Scientist: The target is an HTH cro/C1-type domain-containing protein from Thermoplasmata: MTFKTPCEKIVWNLLPAIRRELAISLINKQKLSQKEVAEKLGISEAAVSRYINGKRGGLGILKNEKVKNQIDKSAKKIINGNEEIVIKETCQVCKLLQTNEILIDIA

The starting antibody Fv, numbered sequentially along each chain, is: VH: QVQLVQSGSELKKPGASVKVSCKASEYTFTDYAINWVKQAPGQGFEWMGWINTDTGKPTYAQGFTGRFVFSLDTSVSTAYLQISSLKAEDTATYYCANDYYYVMYYWGQGTTVTVSS VL: DVVMTQTPPSLPVNPGEPASISCRSSQSLVDGWGDTYLHWYLQKPGQSPQLLIYKGSNRASGVPDRFSGSGSGTDFTLKISWVEAEDVGVYFCSQDYELPETFGGGTKLEIK

Folding the sequences together gives this model.
């Protein structure tokens, strides 16, 4: 089934997985603190801690190299971006997952 | 069904130590953190922190950074809470809860630790 | 720390009547995406807590649809459209917007 827009039909497991990987990239590759990541991604520090220190099973979105590279590219843009950039980059990752048939059917 | 089964209640003297276990089943243990929560008799809940079950890295709330140690044995899908130098104020029921769906979703049955002279 | 204020502390209700429990936070629990970091738990007598509502309004698995959560910003409500005997216990709100995670003081629901 095709979404009307890339992020219009958000699978509630998929969005946290994307945010988790963006948070990890921002910390590990862009050297932001957890507090700075929370501010940039528009989420709480508790959520950042939970993403970094928790693990969501079964998604495996980093198995695809295009997705991995897009996450790192998107994290870089988010550093100097505003809220609109964060939304746009999150949607770009979501669209990439859809077009590469990486979506896990959670029926 | 996801289950967290804790070890039995304990009666201890001040200064002793206790180690509470929390065994997980029916899900992949390393996928979700384990939280520890304290409920003193007749009181509400106090979040003690969590442990990352993939890396083993604990995070402690400020009041729990001394005598409290979170640990794991992933080979048996079990998390542990160790409390050293027990004080009367440690008398409480201790719960483990996993971060299933990024919220404390499934809880253990609780382990009551009673510290008395 | 985020302070969670629950009212009322005690709520006697006749079976079949509606019930409403209020939770107020000392700061907003809504992030830039509109996600709400407010959850509701029930601790039945002698039992461990069970999750009822997560992220403001989502019912946990197996929770009857007579339970609903609503609210915005700092003011949140758990509603039971009709109370049953099995609903007896202590209800807690919690937040995980900021560390440490914190809980409300509880609301004891009793059958009159």
């Amino acid at each position: 089934m095709t979404f009307k827009t890339p992020c219009e039909k958000i699978v509630w497991n998929l969005l946290p997985a994307i945010r988790r990987e963006l948070a990890i990239s921002l910390i590990n590759k862009q050297k932001l603190s957890q507090k700075e990541v929370a501010e940039k991604l528009g989420i709480s520090e508790a959520a950042v801690s939970r993403y970094i220190n928790g693990k969501r099973g079964g998604l495996g979105i980093l198995k695809n190299e295009k997705v991995k590279n897009q996450i790192d590219k998107s994290a870089k843009k988010i550093i100097n971006g505003n809220e609109e950039i964060v939304i746009k980059e999150t949607c770009q990752v979501c669209k990439l997952l859809q077009t590469n048939e990486i979506l896990i059917d959670i029926a | 069904q996801v289950q967290l089964v804790q070890s039995g209640s304990e009666l201890k003297k001040p200064g002793a130590s206790v180690k509470v276990s929390c065994k997980a089943s029916e899900y992949t243990f390393t996928d979700y953190a384990i939280n520890w929560v304290k409920q003193a008799p007749g009181q509400g809940f106090e979040w003690m922190g969590w442990i990352n079950t993939d890396t083993g890295k604990p995070t402690y709330a400020q009041g729990f950074t001394g005598r409290f140690v979170f640990s794991l044995d992933t080979s048996v899908s079990t998390a542990y809470l160790q409390i050293s130098s027990l004080k009367a104020e440690d008398t409480a029921t201790y719960y483990c809860a996993n971060d299933y769906y990024y919220v404390m979703y499934y809880w253990g049955q609780g382990t009551t630790v009673t510290v008395s002279s | 720390d985020v302070v969670m204020t629950q009212t009322p502390p005690s709520l006697p209700v006749n079976p079949g009547e509606p019930a409403s429990i209020s939770c107020r936070s000392s700061q907003s629990l809504v992030d830039g995406w509109g996600d709400t970091y407010l959850h509701w738990y029930l601790q039945k007598p002698g039992q461990s807590p069970q999750l009822l509502i997560y992220k403001g309004s989502n019912r946990a698995s197996g929770v009857p649809d007579r339970f609903s959560g609503s609210g915005s910003g700092t003011d949140f409500t758990l509603k039971i459209s009709w109370v049953e005997a099995e609903d007896v216990g202590v209800y807690f709100c919690s937040q995980d917007y900021e560390l440490p995670e914190t809980f409300g003081g509880g609301t004891k629901l009793e059958i009159k």

Where do they meet?

Colleague: Mainly along the target's helices and adjoining loops. Target Arg50 forms salt bridges with VH Asp99, VL Asp96 and VL Glu101, while target Arg19 pairs with VL Asp35. VL Trp33 lies against the target's Arg19, Gly42, Val86 and Ile87. All structures and effects on binding here are computed, not measured.

Scientist: The first candidate is VL p.Tyr37Arg, in CDR-L1, where the tyrosine rests against target Ala47. How does it fare?

Colleague: It comes out behind in the prediction, with no reliable pose. Arginine may be unwelcome so near the target's own arginines.

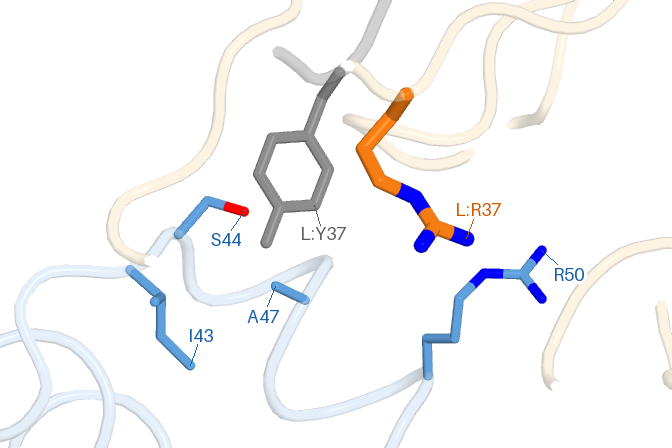
VL p.Tyr37Arg near target Ala47 and Arg50, with the old side chain gray, the new one orange and target residues blue. In every panel, a dashed line is a polar contact in that particular model; the description keeps to bonds found in a majority of the models.

Scientist: What about VH p.Asn52Thr? This CDR-H2 asparagine touches target Asn53 and hydrogen-bonds to its backbone.

Colleague: The prediction puts it about level, so the reference stays. Threonine keeps both interactions and also touches target Gly54. Either small polar side chain seems adequate.

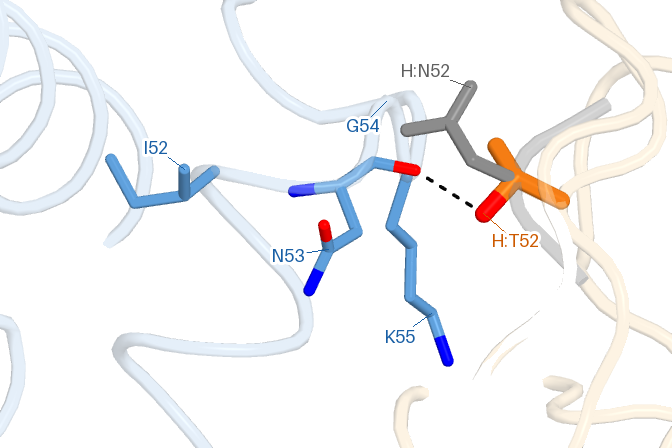
VH p.Asn52Thr beside target Asn53 and Gly54.

Scientist: And VL p.Tyr37Pro, again replacing the ring against target Ala47?

Colleague: That comes out behind, and its placement is uncertain. Proline lacks tyrosine's reach and restricts the backbone, either of which could matter.

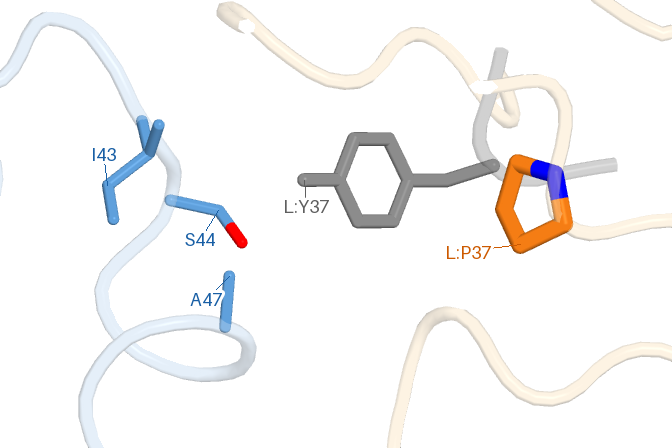
VL p.Tyr37Pro near target Ser44 and Ala47.

Scientist: VH p.Asp54Leu changes a CDR-H2 residue with no consistent target contact. Does it matter?

Colleague: Yes, it falls behind in the prediction, without a dependable pose. The starting contacts don't explain this, though an acid may suit nearby target Lys55 better than a hydrophobic group does.

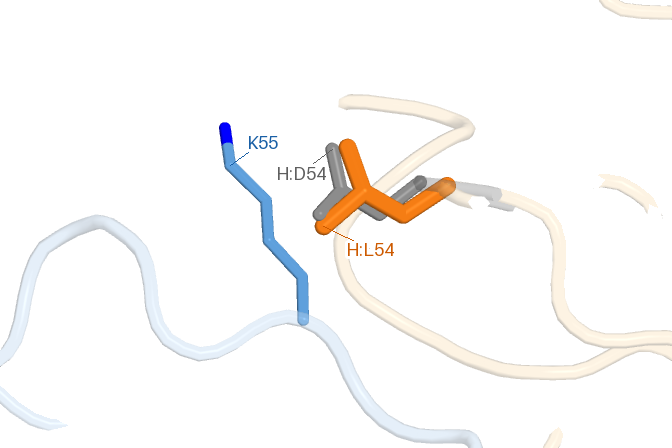
VH p.Asp54Leu near target Lys55.

Scientist: Take VH p.Asp31Gln with VL p.Asp31Leu. The VH aspartate grazes the target loop from Lys55 to Gly58, and the VL one contacts target Ile43.

Colleague: Together they come out far behind, with no trustworthy pose. Losing negative charge against a basic surface could be costly, but neither change can be singled out.

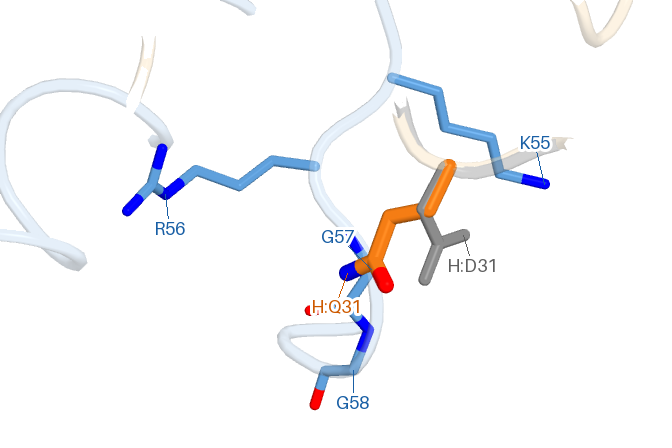
VH p.Asp31Gln, overlaid on the reference pose, near target Lys55 to Gly58.

Scientist: What happens with VL p.Asp35Ser, at the CDR-L1 salt bridge to target Arg19?

Colleague: The prediction places it behind the reference and leaves its binding mode unresolved. Serine is short and neutral, so the missing charge pair is the likely cause.

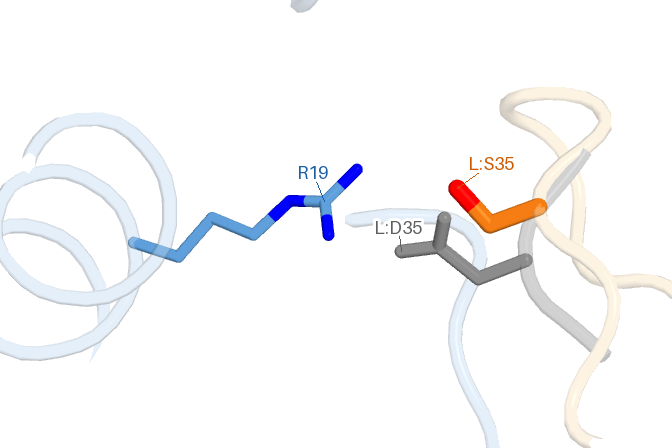
VL p.Asp35Ser beside target Arg19.

Scientist: Next is VH p.Asp31Pro with VL p.Tyr97Lys. The aspartate skims the target's Lys55 loop, while the CDR-L3 tyrosine leans on target Ser44 and bonds to it through its own backbone.

Colleague: This pair comes out behind, and cannot be placed with confidence. Proline may strain its loop, or lysine may be repelled by the basic site.

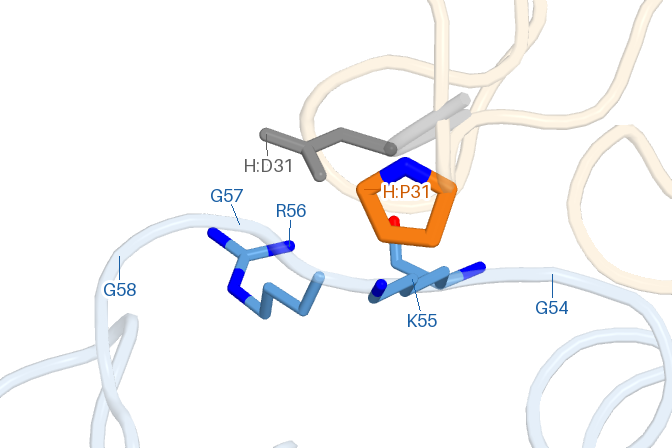
VH p.Asp31Pro, overlaid on the reference pose, near target Gly54 to Gly58.

Scientist: How about VL p.Tyr97Leu with VL p.Leu99Phe? The original residues contact target Ser44 and Ala46, respectively.

Colleague: In the prediction they come out behind, with an uncertain pose. Moving the aromatic ring along CDR-L3 may spoil its fit against these small residues.

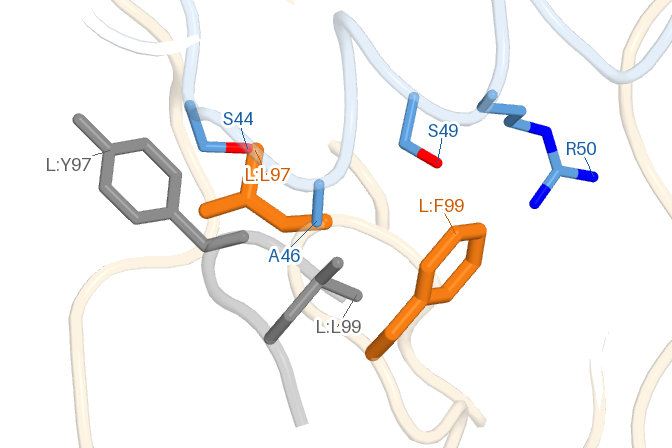
VL p.Tyr97Leu and p.Leu99Phe near target Ser44, Ala46 and Arg50.

Scientist: Consider VL p.Asp35Pro with VL p.Asp96Asn, where the aspartates pair with target Arg19 and Arg50, respectively.

Colleague: That candidate lands far behind, and no convincing pose emerges. Neither replacement can form a salt bridge, which probably loosens the hold on both arginines. Proline could also distort CDR-L1.

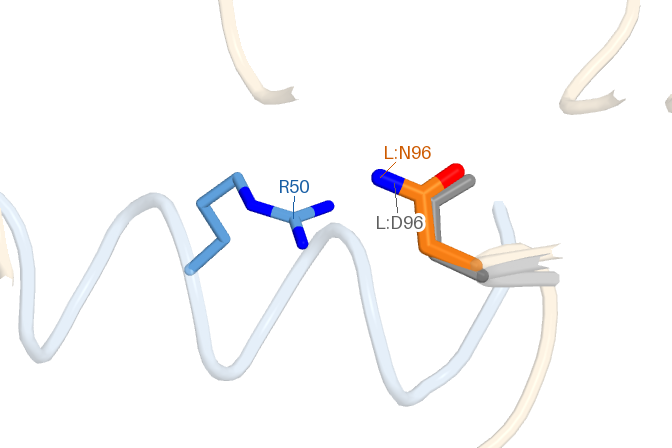
VL p.Asp96Asn, overlaid on the reference pose, beside target Arg50.

Scientist: And VL p.Asp31Tyr with VL p.Leu99Ile, at the contacts with target Ile43 and Ala46?

Colleague: They come out behind in the prediction, with no settled pose. Tyrosine adds bulk and removes charge, while isoleucine branches closer to the backbone. Either might disturb the fit. The starting design remains the reference.

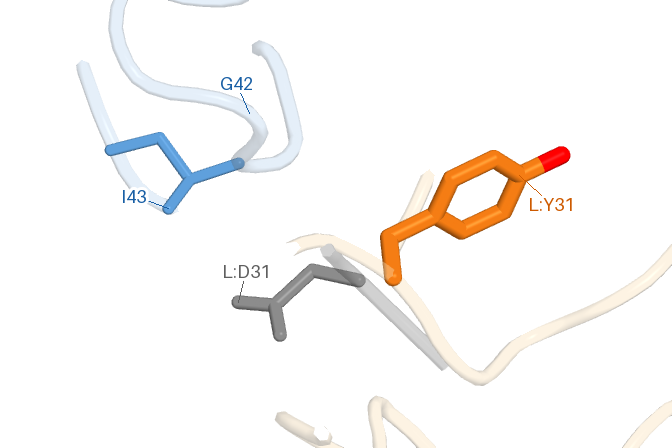
VL p.Asp31Tyr near target Gly42 and Ile43.

Scientist: Now VL p.Gly32Ser with VL p.Glu101Trp. The glycine shares a backbone hydrogen bond with target Gly42, and the CDR-L3 glutamate pairs with target Arg50.

Colleague: This comes out far ahead in the prediction and becomes the reference. Serine keeps the Gly42 bond, adds a backbone bond to target Phe3, and nestles against both. Tryptophan covers target Ala46 and Arg50, although VH Tyr101 loses its packing with target Trp12. A broad ring may serve Arg50 well when other acids already balance its charge, but the changes share the credit.

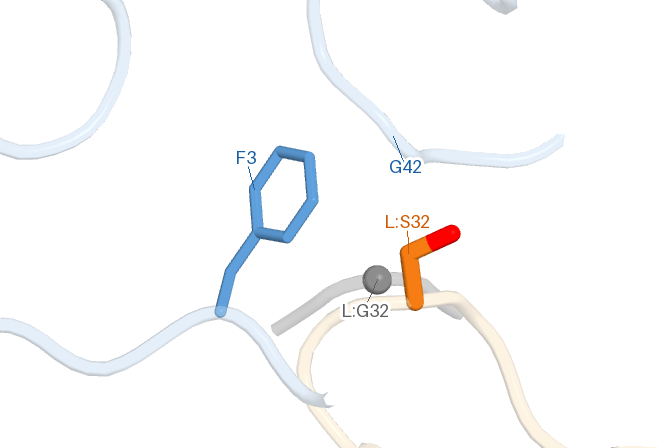
VL p.Gly32Ser beside target Phe3 and Gly42.

Scientist: On that background, what does VH p.Ala33Leu do? The CDR-H1 alanine only brushes target Asn53.

Colleague: It comes out ahead and is carried forward. Leucine reaches target Arg50, Asn53 and Gly54, probably filling space that alanine leaves empty. Nearby, VH Asp31 gains a hydrogen bond to the backbone of target Gly57, and VH Tyr32 meets target Arg56.

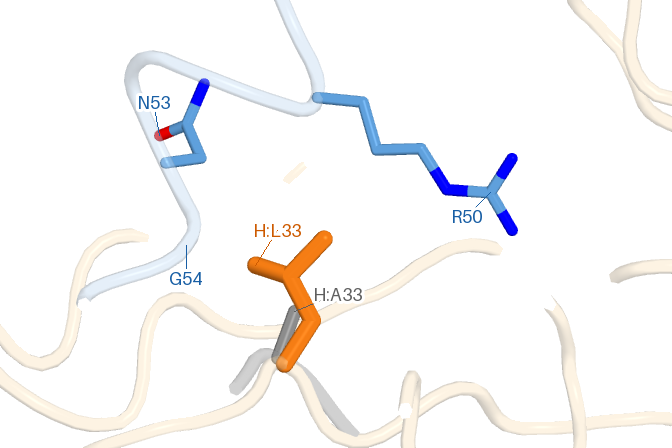
VH p.Ala33Leu near target Arg50, Asn53 and Gly54.

Scientist: Then VL p.Asp31Asn with VL p.Asp35Glu? Asp31 now just skims target Gly42 and Ile43, and Asp35 pairs with target Arg19.

Colleague: The prediction puts the pair ahead, making it the reference. Asparagine stays peripheral, while glutamate keeps the salt bridge and also contacts target Trp12. VL Leu99 regains target Ala46, and VL Trp33 loses a contact with target Thr5. Glutamate's extra reach is a plausible reason, though it isn't tested alone.

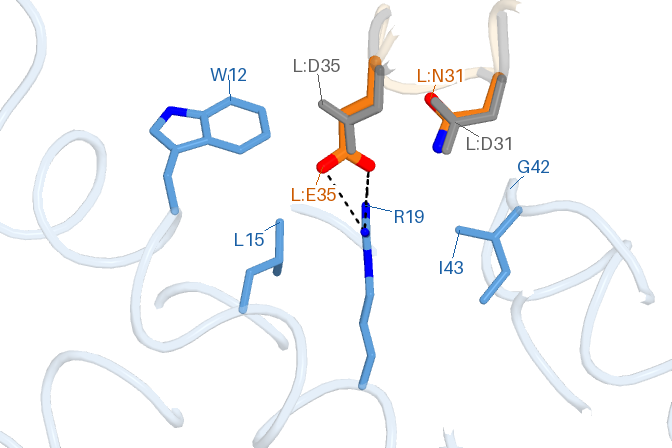
VL p.Asp35Glu and p.Asp31Asn near target Trp12, Arg19, Gly42 and Ile43.

Scientist: What of VH p.Asp31Glu with VH p.Tyr101Ile? The aspartate now touches target Gly57 and shares a backbone bond with target Lys55. The CDR-H3 tyrosine grazes target Trp12.

Colleague: They come out about even, and neither is kept. Glutamate preserves the backbone bond but not the Gly57 contact, and isoleucine finds no lasting partner. The lost contacts appear to contribute little.

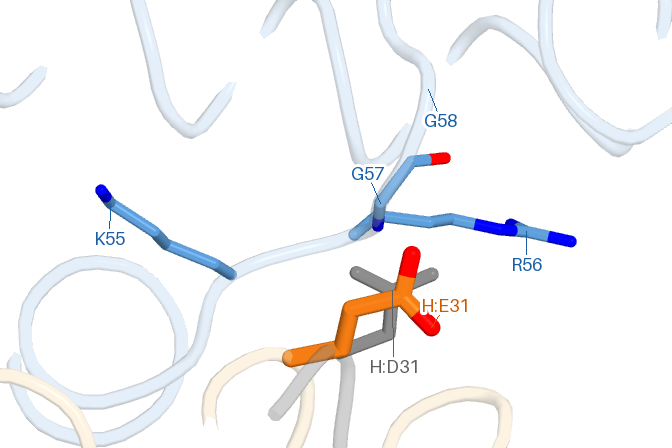
VH p.Asp31Glu beside target Lys55 to Gly58.

Scientist: VH p.Tyr102Asp replaces a CDR-H3 ring lying against target Pro16, Arg50, Tyr51 and Arg56. The residue's backbone also bonds to Arg50. What results?

Colleague: A near tie in the prediction, so tyrosine stays. Aspartate retains the Arg50 bond and contact and forms a salt bridge with target Arg20, perhaps offsetting the lost packing. VL Trp33 meanwhile trades target Gly42 for Leu15.

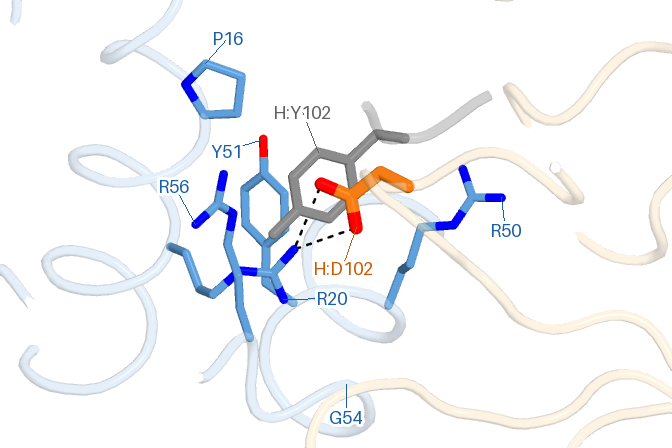
VH p.Tyr102Asp among target Pro16, Arg20, Arg50 and Tyr51.

Scientist: How does VL p.Asn31Glu with VL p.Tyr37His do? Both originals lightly touch target Arg19, with the asparagine also near Gly42 and Ile43, and the tyrosine near Ala47 and Tyr51.

Colleague: It comes out behind. Glutamate gains a salt bridge with Arg19, but histidine makes no steady contact. Tyrosine may support the loop more than its light contacts suggest, or a further acid may crowd VL Glu35.

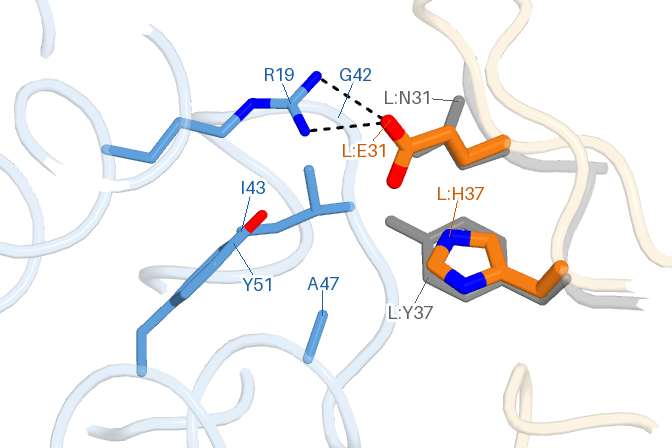
VL p.Asn31Glu and p.Tyr37His near target Arg19, Ile43 and Ala47.

Scientist: Suppose VH p.Tyr102Asp comes with VL p.Asp96Trp. Both original residues press against target Arg50, and Asp96 forms a salt bridge with it.

Colleague: That combination comes out behind in the prediction. Both new residues contact Arg50, and the salt bridge passes to VH Asp102. VH Tyr101 gains a bond to the backbone of target Ala107, but VH Leu33 loses target Asn53 and VL Trp33 loses target Gly42. Since p.Tyr102Asp alone is about neutral, replacing VL Asp96 is the likelier cost.

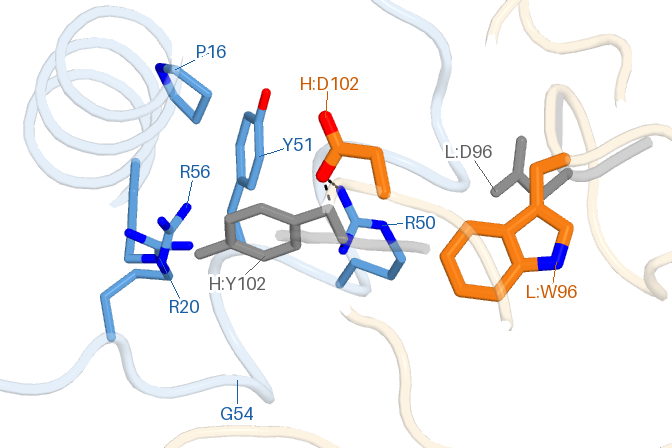
VH p.Tyr102Asp and VL p.Asp96Trp around target Arg50.

Scientist: And VH p.Tyr100Phe with VH p.Tyr102Thr? Tyr100 contacts target Ile106 and Ala107 and bonds to the Ile106 backbone. Tyr102 spans target Pro16, Arg50, Tyr51 and Arg56.

Colleague: They come out roughly level, leaving the reference unchanged. Phenylalanine keeps only Ala107, and threonine only Arg50, including the backbone bond. VH Asn52 loses its bond to target Asn53. New links may compensate: VH Tyr32 bonds to the Ala107 backbone, and VH Asp99 gains a salt bridge and a backbone bond with Arg56.

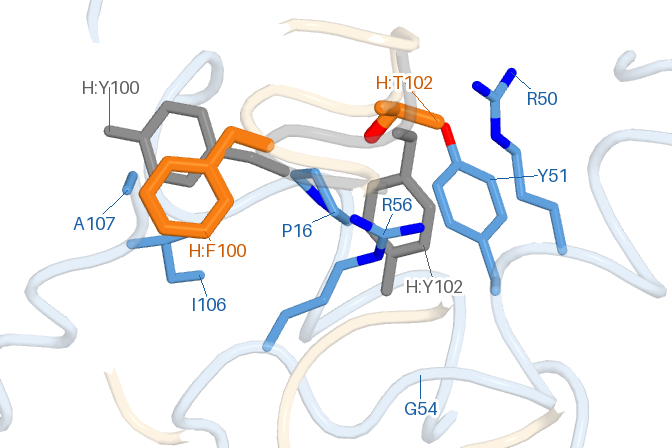
VH p.Tyr102Thr and p.Tyr100Phe near target Arg50, Arg56, Ile106 and Ala107.

Scientist: Which design is best overall?

Colleague: The one combining VH p.Ala33Leu with VL p.Asp31Asn, p.Gly32Ser, p.Asp35Glu and p.Glu101Trp. It comes out far ahead of the start in the prediction, with a confidently modelled interface.

Its sequence is: VH: QVQLVQSGSELKKPGASVKVSCKASEYTFTDYLINWVKQAPGQGFEWMGWINTDTGKPTYAQGFTGRFVFSLDTSVSTAYLQISSLKAEDTATYYCANDYYYVMYYWGQGTTVTVSS VL: DVVMTQTPPSLPVNPGEPASISCRSSQSLVNSWGETYLHWYLQKPGQSPQLLIYKGSNRASGVPDRFSGSGSGTDFTLKISWVEAEDVGVYFCSQDYELPWTFGGGTKLEIK

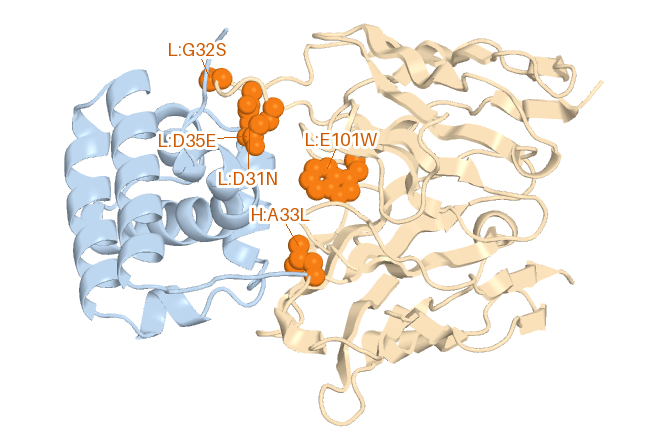
The final complex, with the target pale blue, the binder pale orange and the changed side chains as orange spheres.

Scientist: So what does this target want from a binder?

Colleague: The predictions favor acids at its arginines, with close packing around them. Target Arg50 is surrounded by the acids VH Asp99 and VL Asp96 and the rings of VH Trp50 and VL Trp101. Target Arg19 takes an acid at VL 35, with VL Trp33 alongside. Leucine at VH 33 suits the target's Asn53 and Gly54, and serine at VL 32 keeps the backbone bond to target Gly42.

VH 52 accepts asparagine or threonine, and VH 102 tolerates smaller residues, with its backbone bond to Arg50 preserved. The predictions favor keeping VH Asp54, which pairs with target Lys55 in the final model, and VL Tyr37. With less certainty, because those changes come in pairs, they favor keeping VL Tyr97 and Leu99. They argue against adding positive charge, putting proline in these loops, or removing the acid at VL 35 or VL 96.